# Reading a nanobody interface with a Bacillaceae tRNA methyltransferase

The target is a tRNA methyltransferase from Bacillaceae, and the sequence shown may be a single domain of it. The binder is a 122-residue nanobody (VHH).

Target sequence: MGHLKIFQKIINHKINSITGRELLKYGKQFQISITNEQAEQIAAHLRGKNVNIFNDGERKNLINELANIVGNKKANEINRLFVSFTK

Starting nanobody: EVQLVESGGGLVQPGGSLTLSCAASGFTVLTHGIAWYRQAPGKKRELVAGIVVPDIQIYMDSVKGRFTISRDNAKNSVYLQMNSLRAEDTAVYYCARLSLSGKDSGKPLHSWGQGTLVTVSS

Backbone model:
């Protein structure tokens, strides 16, 4: 019973508190090229949003918002990263 | 075919340390969550620690501060560093790939392996 809710809660908390430095690190791992400024903007955007990345609607809405920061191509690449968190 | 092979178990004294290894094949540890479970005689298999993409680490309270999970993407492996071992840590340890989406989150996506026995005894 508890494994699903515990894992998702911890992962959502981590994502909503992610730093620009961590985003740059993960971007390199997933070959998503973002600038330091873009990474900081994404991190600031996520802070306080309490996005549930396991909810497809919330995640897709977030990705649309991120497209304003990094463009549609990179936003779709970031979506692949977020989807990987749900695996 | 997805396989996860546990190794590194052994006999160790209380307060000692041990490193368990989980070698993965059929998928990459970079893109999937992996967790360690343990099962002591007569008890249910219980979650110990997990690492999910990109490197979110999850620990149960009983091991927090003593155990550290890590991933080596080049070797396609996950490790469990166990420090300050106690008699209560004696168990067969298993690693498993997890699904964190949908109904089966927190359950392995494959059959359990043989595990690796850790015995903490003076």
């Amino acid at each position: 019973m508890g494994h699903l809710k515990i894992f998702q809660k911890i992962i959502n908390h981590k994502i909503n508190s992610i730093t620009g430095r961590e985003l740059l690190k993960y971007g390199k791992q997933f070959q998503i090229s973002i600038t330091n400024e873009q990474a900081e903007q994404i991190a600031a955007h996520l802070r306080g949003k309490n996005v549930n990345i396991f909810n497809d609607g919330e995640r897709k809405n977030l990705i649309n918002e991120l497209a304003n920061i990094v463009g549609n191509k990179k936003a779709n690449e970031i979506n692949r990263l977020f989807v990987s968190f749900t695996k | 075919e997805v396989q996860l092979v546990e190794s590194g178990g052994g006999l160790v004294q209380p307060g000692g340390s041990l490193t368990l290894s989980c070698a993965a094949s059929g998928f990459t540890v970079l893109t999937h969550g992996i967790a360690w479970y343990r099962q002591a005689p007569g008890k249910k298999r219980e979650l110990v620690a997990g690492i999910v993409v990109p490197d979110i680490q999850i620990y149960m309270d009983s091991v927090k501060g003593r155990f550290t999970i890590s991933r080596d993407n080049a070797k396609n492996s996950v490790y469990l560093q166990m420090n300050s071992l106690r008699a209560e840590d004696t168990a067969v340890y298993y690693c498993a790939r997890l699904s964190l989406s949908g109904k089966d989150s927190g359950k392995p996506l494959h059959s359990w392996g043989q595990g690796t026995l850790v015995t903490v005894s003076s």

The site is mostly helical. It combines hydrophobic and aromatic target residues, including F7, I11, Y26, F30 and F85, with polar ones such as Q8, K25 and T86. The starting nanobody meets it mainly through the CDR2 and CDR3 loops. Numbering is sequential along each chain and follows no antibody scheme.

All structures and binding effects here are model predictions, so experiments might show something different. Each trial mutates the parent, meaning the best design so far.

## CDR3 and the two ends of the target chain

Trial 1. How would you characterise the impact of S105F on the bound state?

Result: The bound state is predicted to be destabilised. Binder S105 rests against target L4, but with phenylalanine the nanobody has no reliable placement. The rigid aromatic ring may be hard to fit here. The starting design remains the parent.

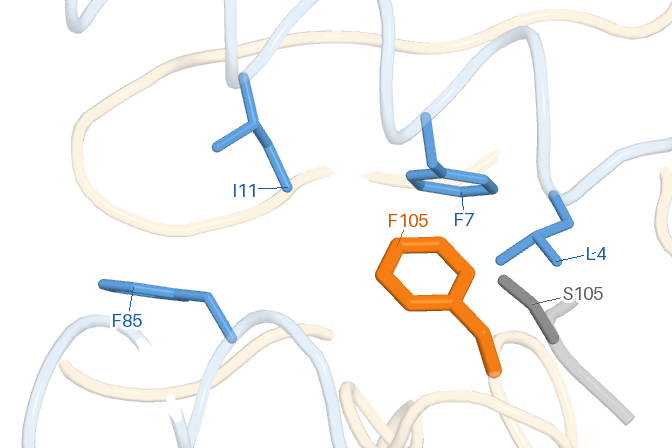
S105F is shown with the old side chain gray, the new one orange, and target L4, F7, I11 and F85 blue. Here and below, any dashes link polar atoms that lie close in one sampled model; some don't hold up in repeat predictions, and the text doesn't count them.

Trial 2. Is the G102P variant predicted to strengthen or weaken binding?

Result: Neither; predicted binding stays about the same. Binder G102 only grazes target L4, and proline instead brushes target Q8 and F54. Binder S101 loses a hydrogen bond to the target T86 backbone, and binder S105 leaves target L4, apparently at little net cost. The mutation is not kept.

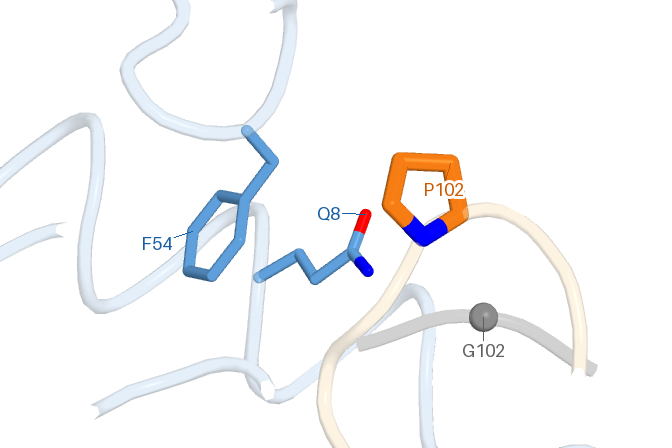
G102P is shown with target Q8 and F54.

Trial 3. How does G106L alter the way the binder recognises the target?

Result: Predicted recognition is essentially unchanged. Leucine turns a faint contact with target H3 into real packing, while binder L100 loses contact with target F54. The gain and loss may cancel, and glycine stays.

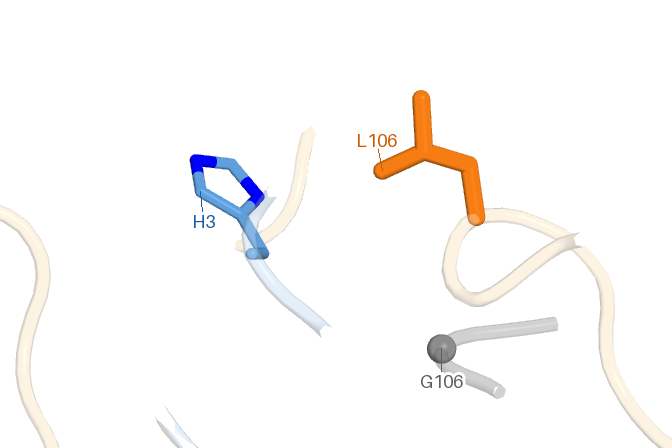
G106L is shown beside target H3, with the old binder laid onto the new pose.

Trial 4. Does the L100N variant bind the target more tightly than the parent?

Result: No; predicted binding is weaker. Binder L100 nestles against target F7, F54 and T86, and its backbone hydrogen-bonds to target Q8. With asparagine, no dependable binding arrangement emerges. A polar amide is probably a poor substitute for leucine between aromatic rings, and leucine is retained.

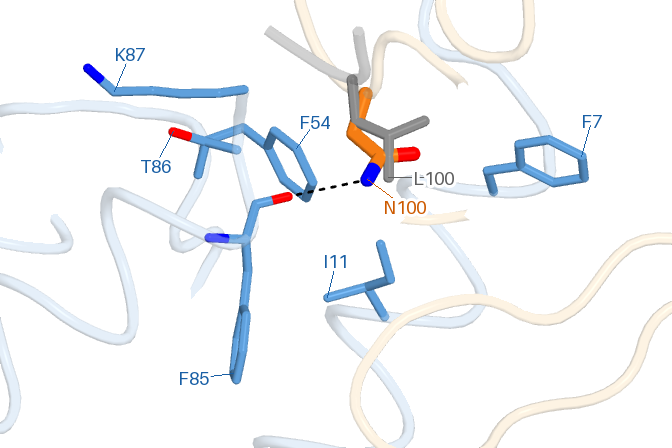
L100N is shown with target F7, I11, F54, F85, T86 and K87.

## CDR2 and the helical surface

Trial 5. What impact does D55E have on the bound state?

Result: The modelled bound state is destabilised. Binder D55 forms a salt bridge with target K25 and lies against target Y26, whereas the glutamate variant cannot be placed with confidence. The charge is preserved, so the extra side-chain length may be the problem. The parent stands.

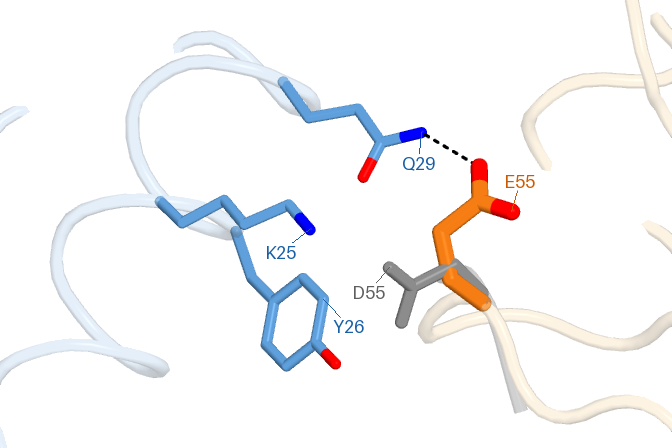
D55E is shown with target K25, Y26 and Q29.

Trial 6. Is V53M predicted to strengthen or weaken binding?

Result: Neither; predicted binding is much the same. Binder V53 contacts target F30, S84 and F85. Methionine loses the serine contact but keeps both rings, suggesting that another hydrophobic side chain can do this job. It is not carried forward.

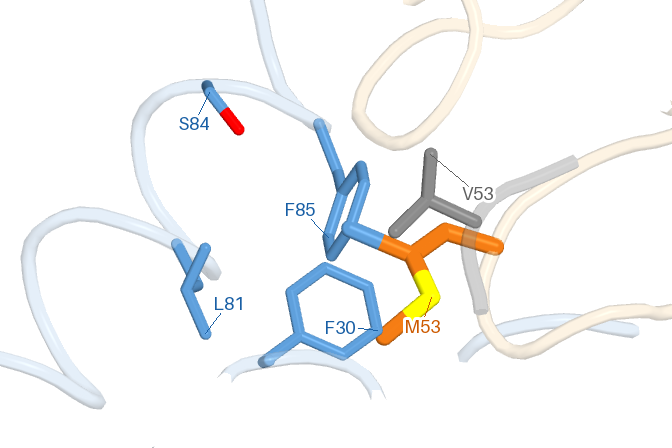
V53M is shown with target F30, L81, S84 and F85.

Trial 7. How does V53I alter recognition of the target?

Result: Computed recognition stays about the same. Isoleucine keeps target F30 and F85 and exchanges target S84 for L81, while binder S99 gains a hydrogen bond to the target K87 backbone. These new contacts bring no clear advantage, so valine remains.

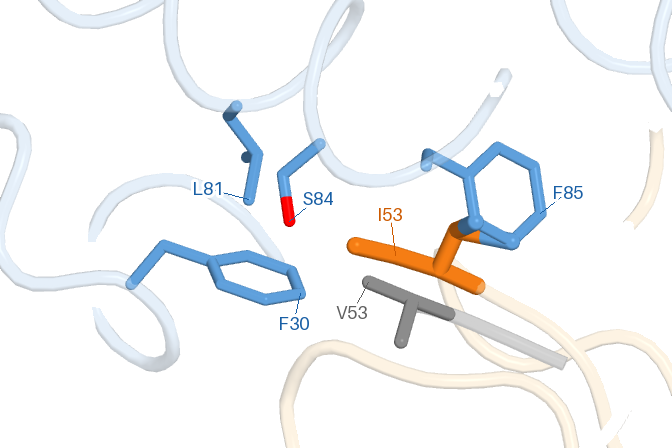
V53I is shown with target F30, L81, S84 and F85.

Trial 8. Does the D55L variant bind more tightly than the parent?

Result: No; binding is expected to be weaker. Leucine cannot make aspartate's salt bridge with target K25, and the nanobody's position becomes uncertain. Together with D55E, this suggests that both charge and reach matter in this parent, which keeps D55.

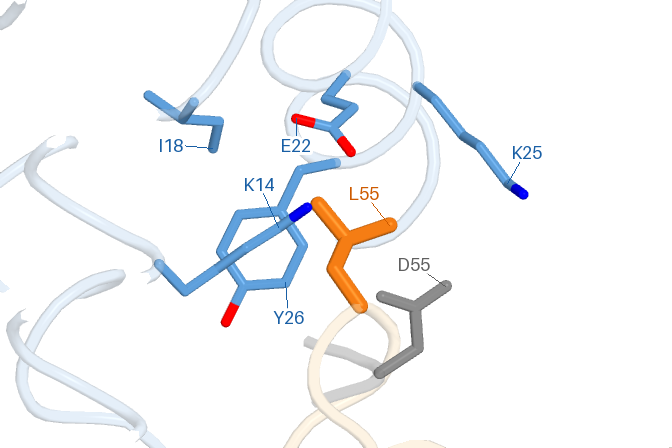
D55L is shown with target K14, I18, E22, K25 and Y26.

Trial 9. How would you characterise the impact of V53K on the bound state?

Result: The bound state is predicted to be destabilised, and no convincing complex emerges. Valine, methionine and isoleucine all sit against target F30 and F85, so the likely difficulty is burying lysine's charge beside those rings. The mutation is dropped.

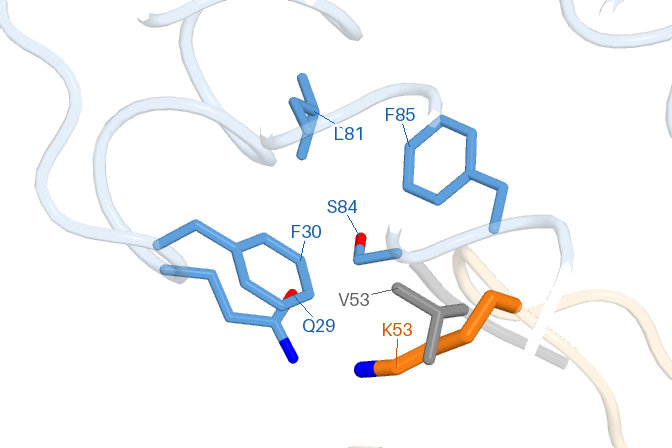
V53K is shown with target Q29, F30, L81, S84 and F85.

Trial 10. Is P54F predicted to strengthen or weaken binding?

Result: It is predicted to strengthen it. Binder P54 contacts target Y26 and F85, and phenylalanine keeps both while reaching target K14 and I15. The larger ring plausibly fills this largely nonpolar surface more completely. Binder V53 also gains target I11, and binder H32 hydrogen-bonds to the target S84 backbone. In exchange, binder D55 leaves target Y26, and binder S101 loses one hydrogen bond to target T86. The P54F variant becomes the parent.

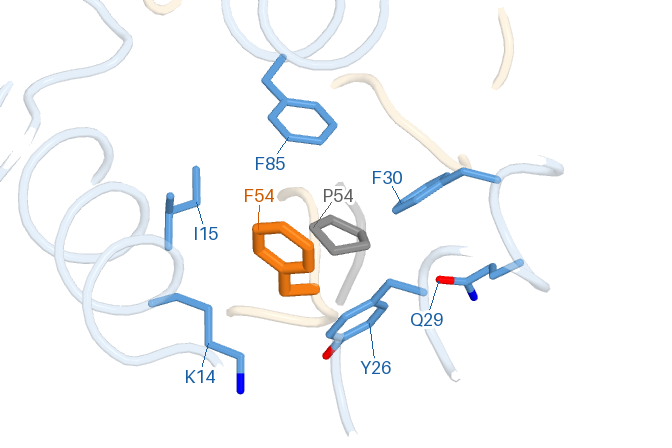
P54F is shown with target K14, I15, Y26, Q29, F30 and F85.

Trial 11. How does V52P alter the way the binder recognises the target?

Result: Predicted recognition worsens. Binder V52 touches target F7 and I11 in this parent, but proline keeps only I11. Binder F54 trades target K14 for F30, and binder H32 loses its bond to target S84. New contacts from binder L47 to target F7 and binder D55 to target K25 apparently do not compensate. Proline may distort the loop, and valine stays.

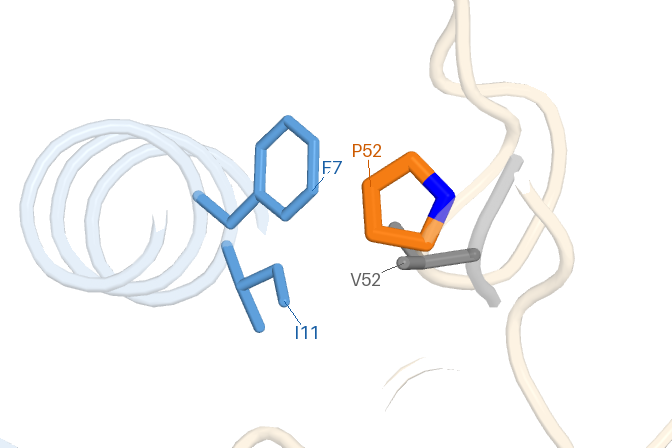
V52P is shown with target F7 and I11.

Trial 12. Does the V53P variant bind more tightly than the parent?

Result: No; modelled binding is weaker. Binder V53 reaches target I11, F30 and F85, whereas proline retains only F85, which binder L100 now touches too. Proline is nonpolar, but its closed ring probably cannot cover the same surface. The parent is unchanged.

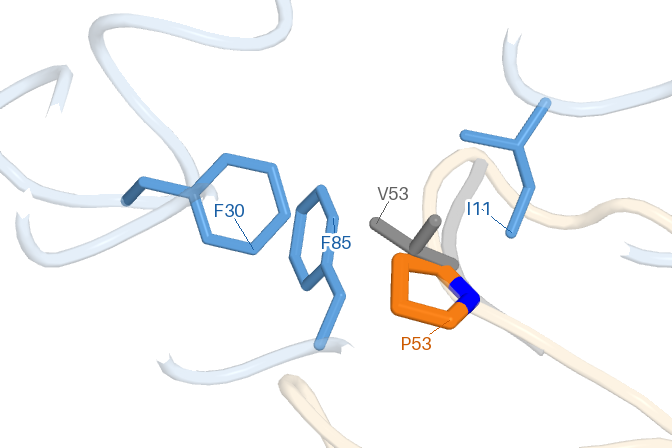
V53P is shown with target I11, F30 and F85.

## CDR3, the target's loops and its N-terminal helix

Trial 13. What impact does S101A have on the bound state?

Result: The predicted bound state is essentially unaltered. Binder S101 pairs with target T86 through a hydrogen bond between their backbones, which needs no serine hydroxyl. Alanine preserves it and also leans on that threonine, while binder H32 loses its bond to target S84. Serine is retained.

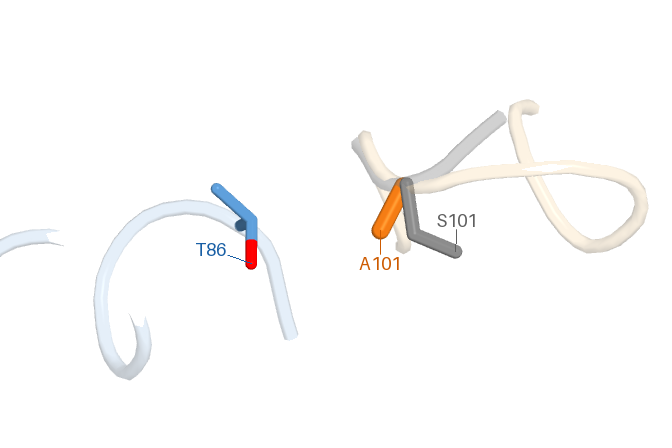
S101A is shown with target T86.

Trial 14. Is S99N predicted to strengthen or weaken binding?

Result: It is predicted to strengthen it greatly. Binder S99 hydrogen-bonds to the target T86 backbone, yet asparagine only skims target L4, T86 and K87, so its own contacts do not explain the gain. Elsewhere, binder T31 in CDR1 gains a hydrogen bond to target S84 as binder H32 loses one. Binder S101 settles against target K87, and the backbones of binder G102 and target F54 form a hydrogen bond. Asparagine may act indirectly by changing how the loops sit. S99N joins P54F in the parent.

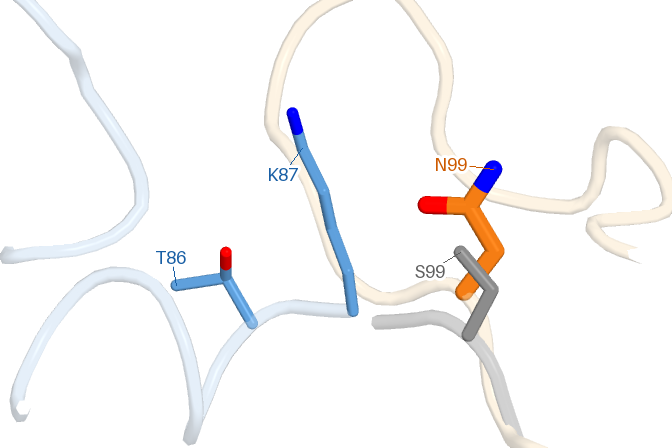
S99N is shown with target T86 and K87.

Trial 15. How does S105L alter recognition of the target?

Result: Predicted recognition improves. Binder S105 makes only glancing contact with target L4 and Q8 in this parent. Leucine lies against target L4 and K5, and binder H32 gains a hydrogen bond to the target K87 backbone. An aliphatic side chain may suit the target's leucine and the nonpolar stem of its lysine better than a ring does, although S105F belongs to a different parent. S105L is carried forward.

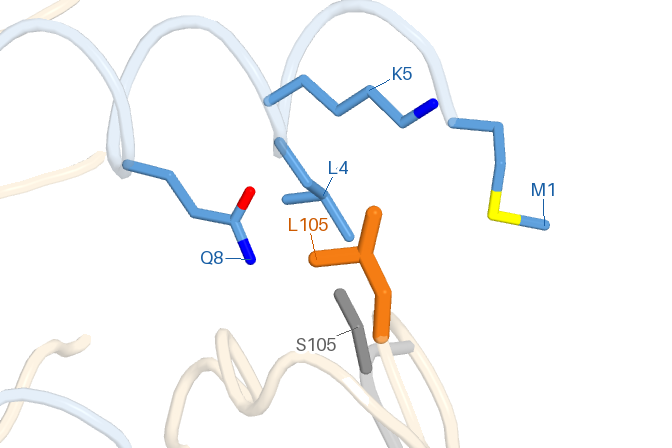
S105L is shown with target M1, L4, K5 and Q8.

Trial 16. Does the K107E variant bind more tightly than the parent?

Result: No, predicted binding is essentially unchanged. Neither lysine nor glutamate at binder position 107 makes lasting contact with the target, which probably explains why reversing the charge matters so little. Lysine stays.

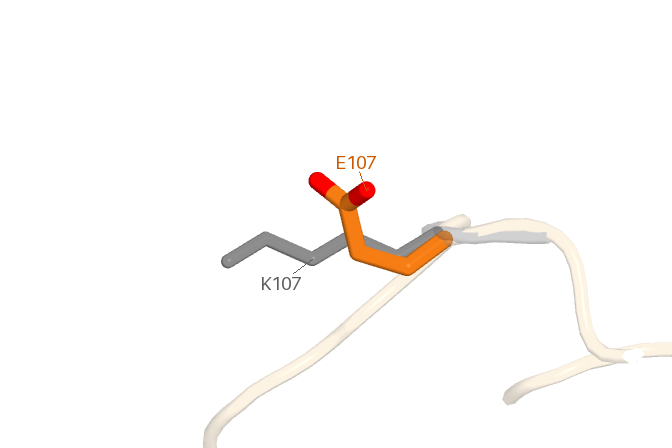
K107E is shown with no target residue close enough to draw.

Trial 17. How would you characterise the impact of G102P on the current parent's bound state?

Result: The bound state is predicted to be destabilised. Proline touches target F54 but loses glycine's backbone hydrogen bond to it, plausibly because proline has no backbone NH. Binder T31 loses target L81 and its bond to target S84, and binder H32 shifts its packing from target S84 to K87. Binder Y37 gains a hydrogen bond to target H3 and binder I56 meets target K14, apparently without making up the loss. The parent in trial 2 lacks the glycine's bond, which may explain why the same mutation is neutral there. Glycine is kept.

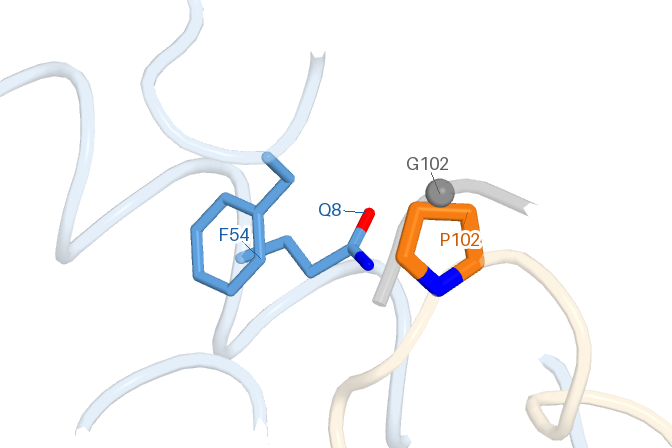
G102P is shown with target Q8 and F54.

## The whole interface

The best design carries P54F, S99N and S105L. Its predicted binding is far better than that of the start, and its interface is modelled with confidence.

Final nanobody: EVQLVESGGGLVQPGGSLTLSCAASGFTVLTHGIAWYRQAPGKKRELVAGIVVFDIQIYMDSVKGRFTISRDNAKNSVYLQMNSLRAEDTAVYYCARLNLSGKDLGKPLHSWGQGTLVTVSS

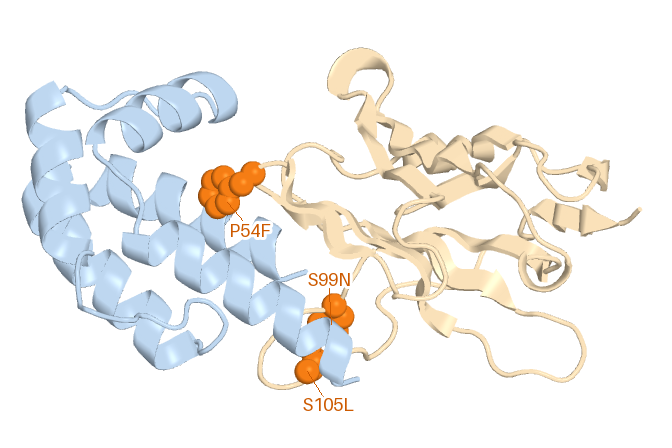
The final complex shows the target in pale blue, the binder in pale orange, and the side chains that differ from the start as orange spheres.

In the binder's CDR2, the predictions favour a broad hydrophobic face. V52, I56 and I58 together cover target F7, I10 and I11. Binder position 53 accepts valine, isoleucine or methionine against target F30 and F85, while phenylalanine at binder position 54 spans target K14, I15, Y26, F30 and F85.

In CDR3, they favour leucine at 100 against target F7 and F54, leucine at 105 against target L4 and K5, and asparagine at 99. Backbone hydrogen bonds link binder positions 100 and 101 to target T86, and binder G102 to target F54. Serine or alanine serves at 101, and the mutations tried at 106 and 107 offer no clear gain. In CDR1, binder T31 and H32 add hydrogen bonds around target S84 and K87.

The predictions disfavour proline at binder positions 52 and 53, and at 102 once that backbone bonds to the target. In the starting design, they also disfavour lysine at 53, asparagine at 100, phenylalanine at 105, and glutamate or leucine in place of D55, although that aspartate's salt bridge is absent from the final interface.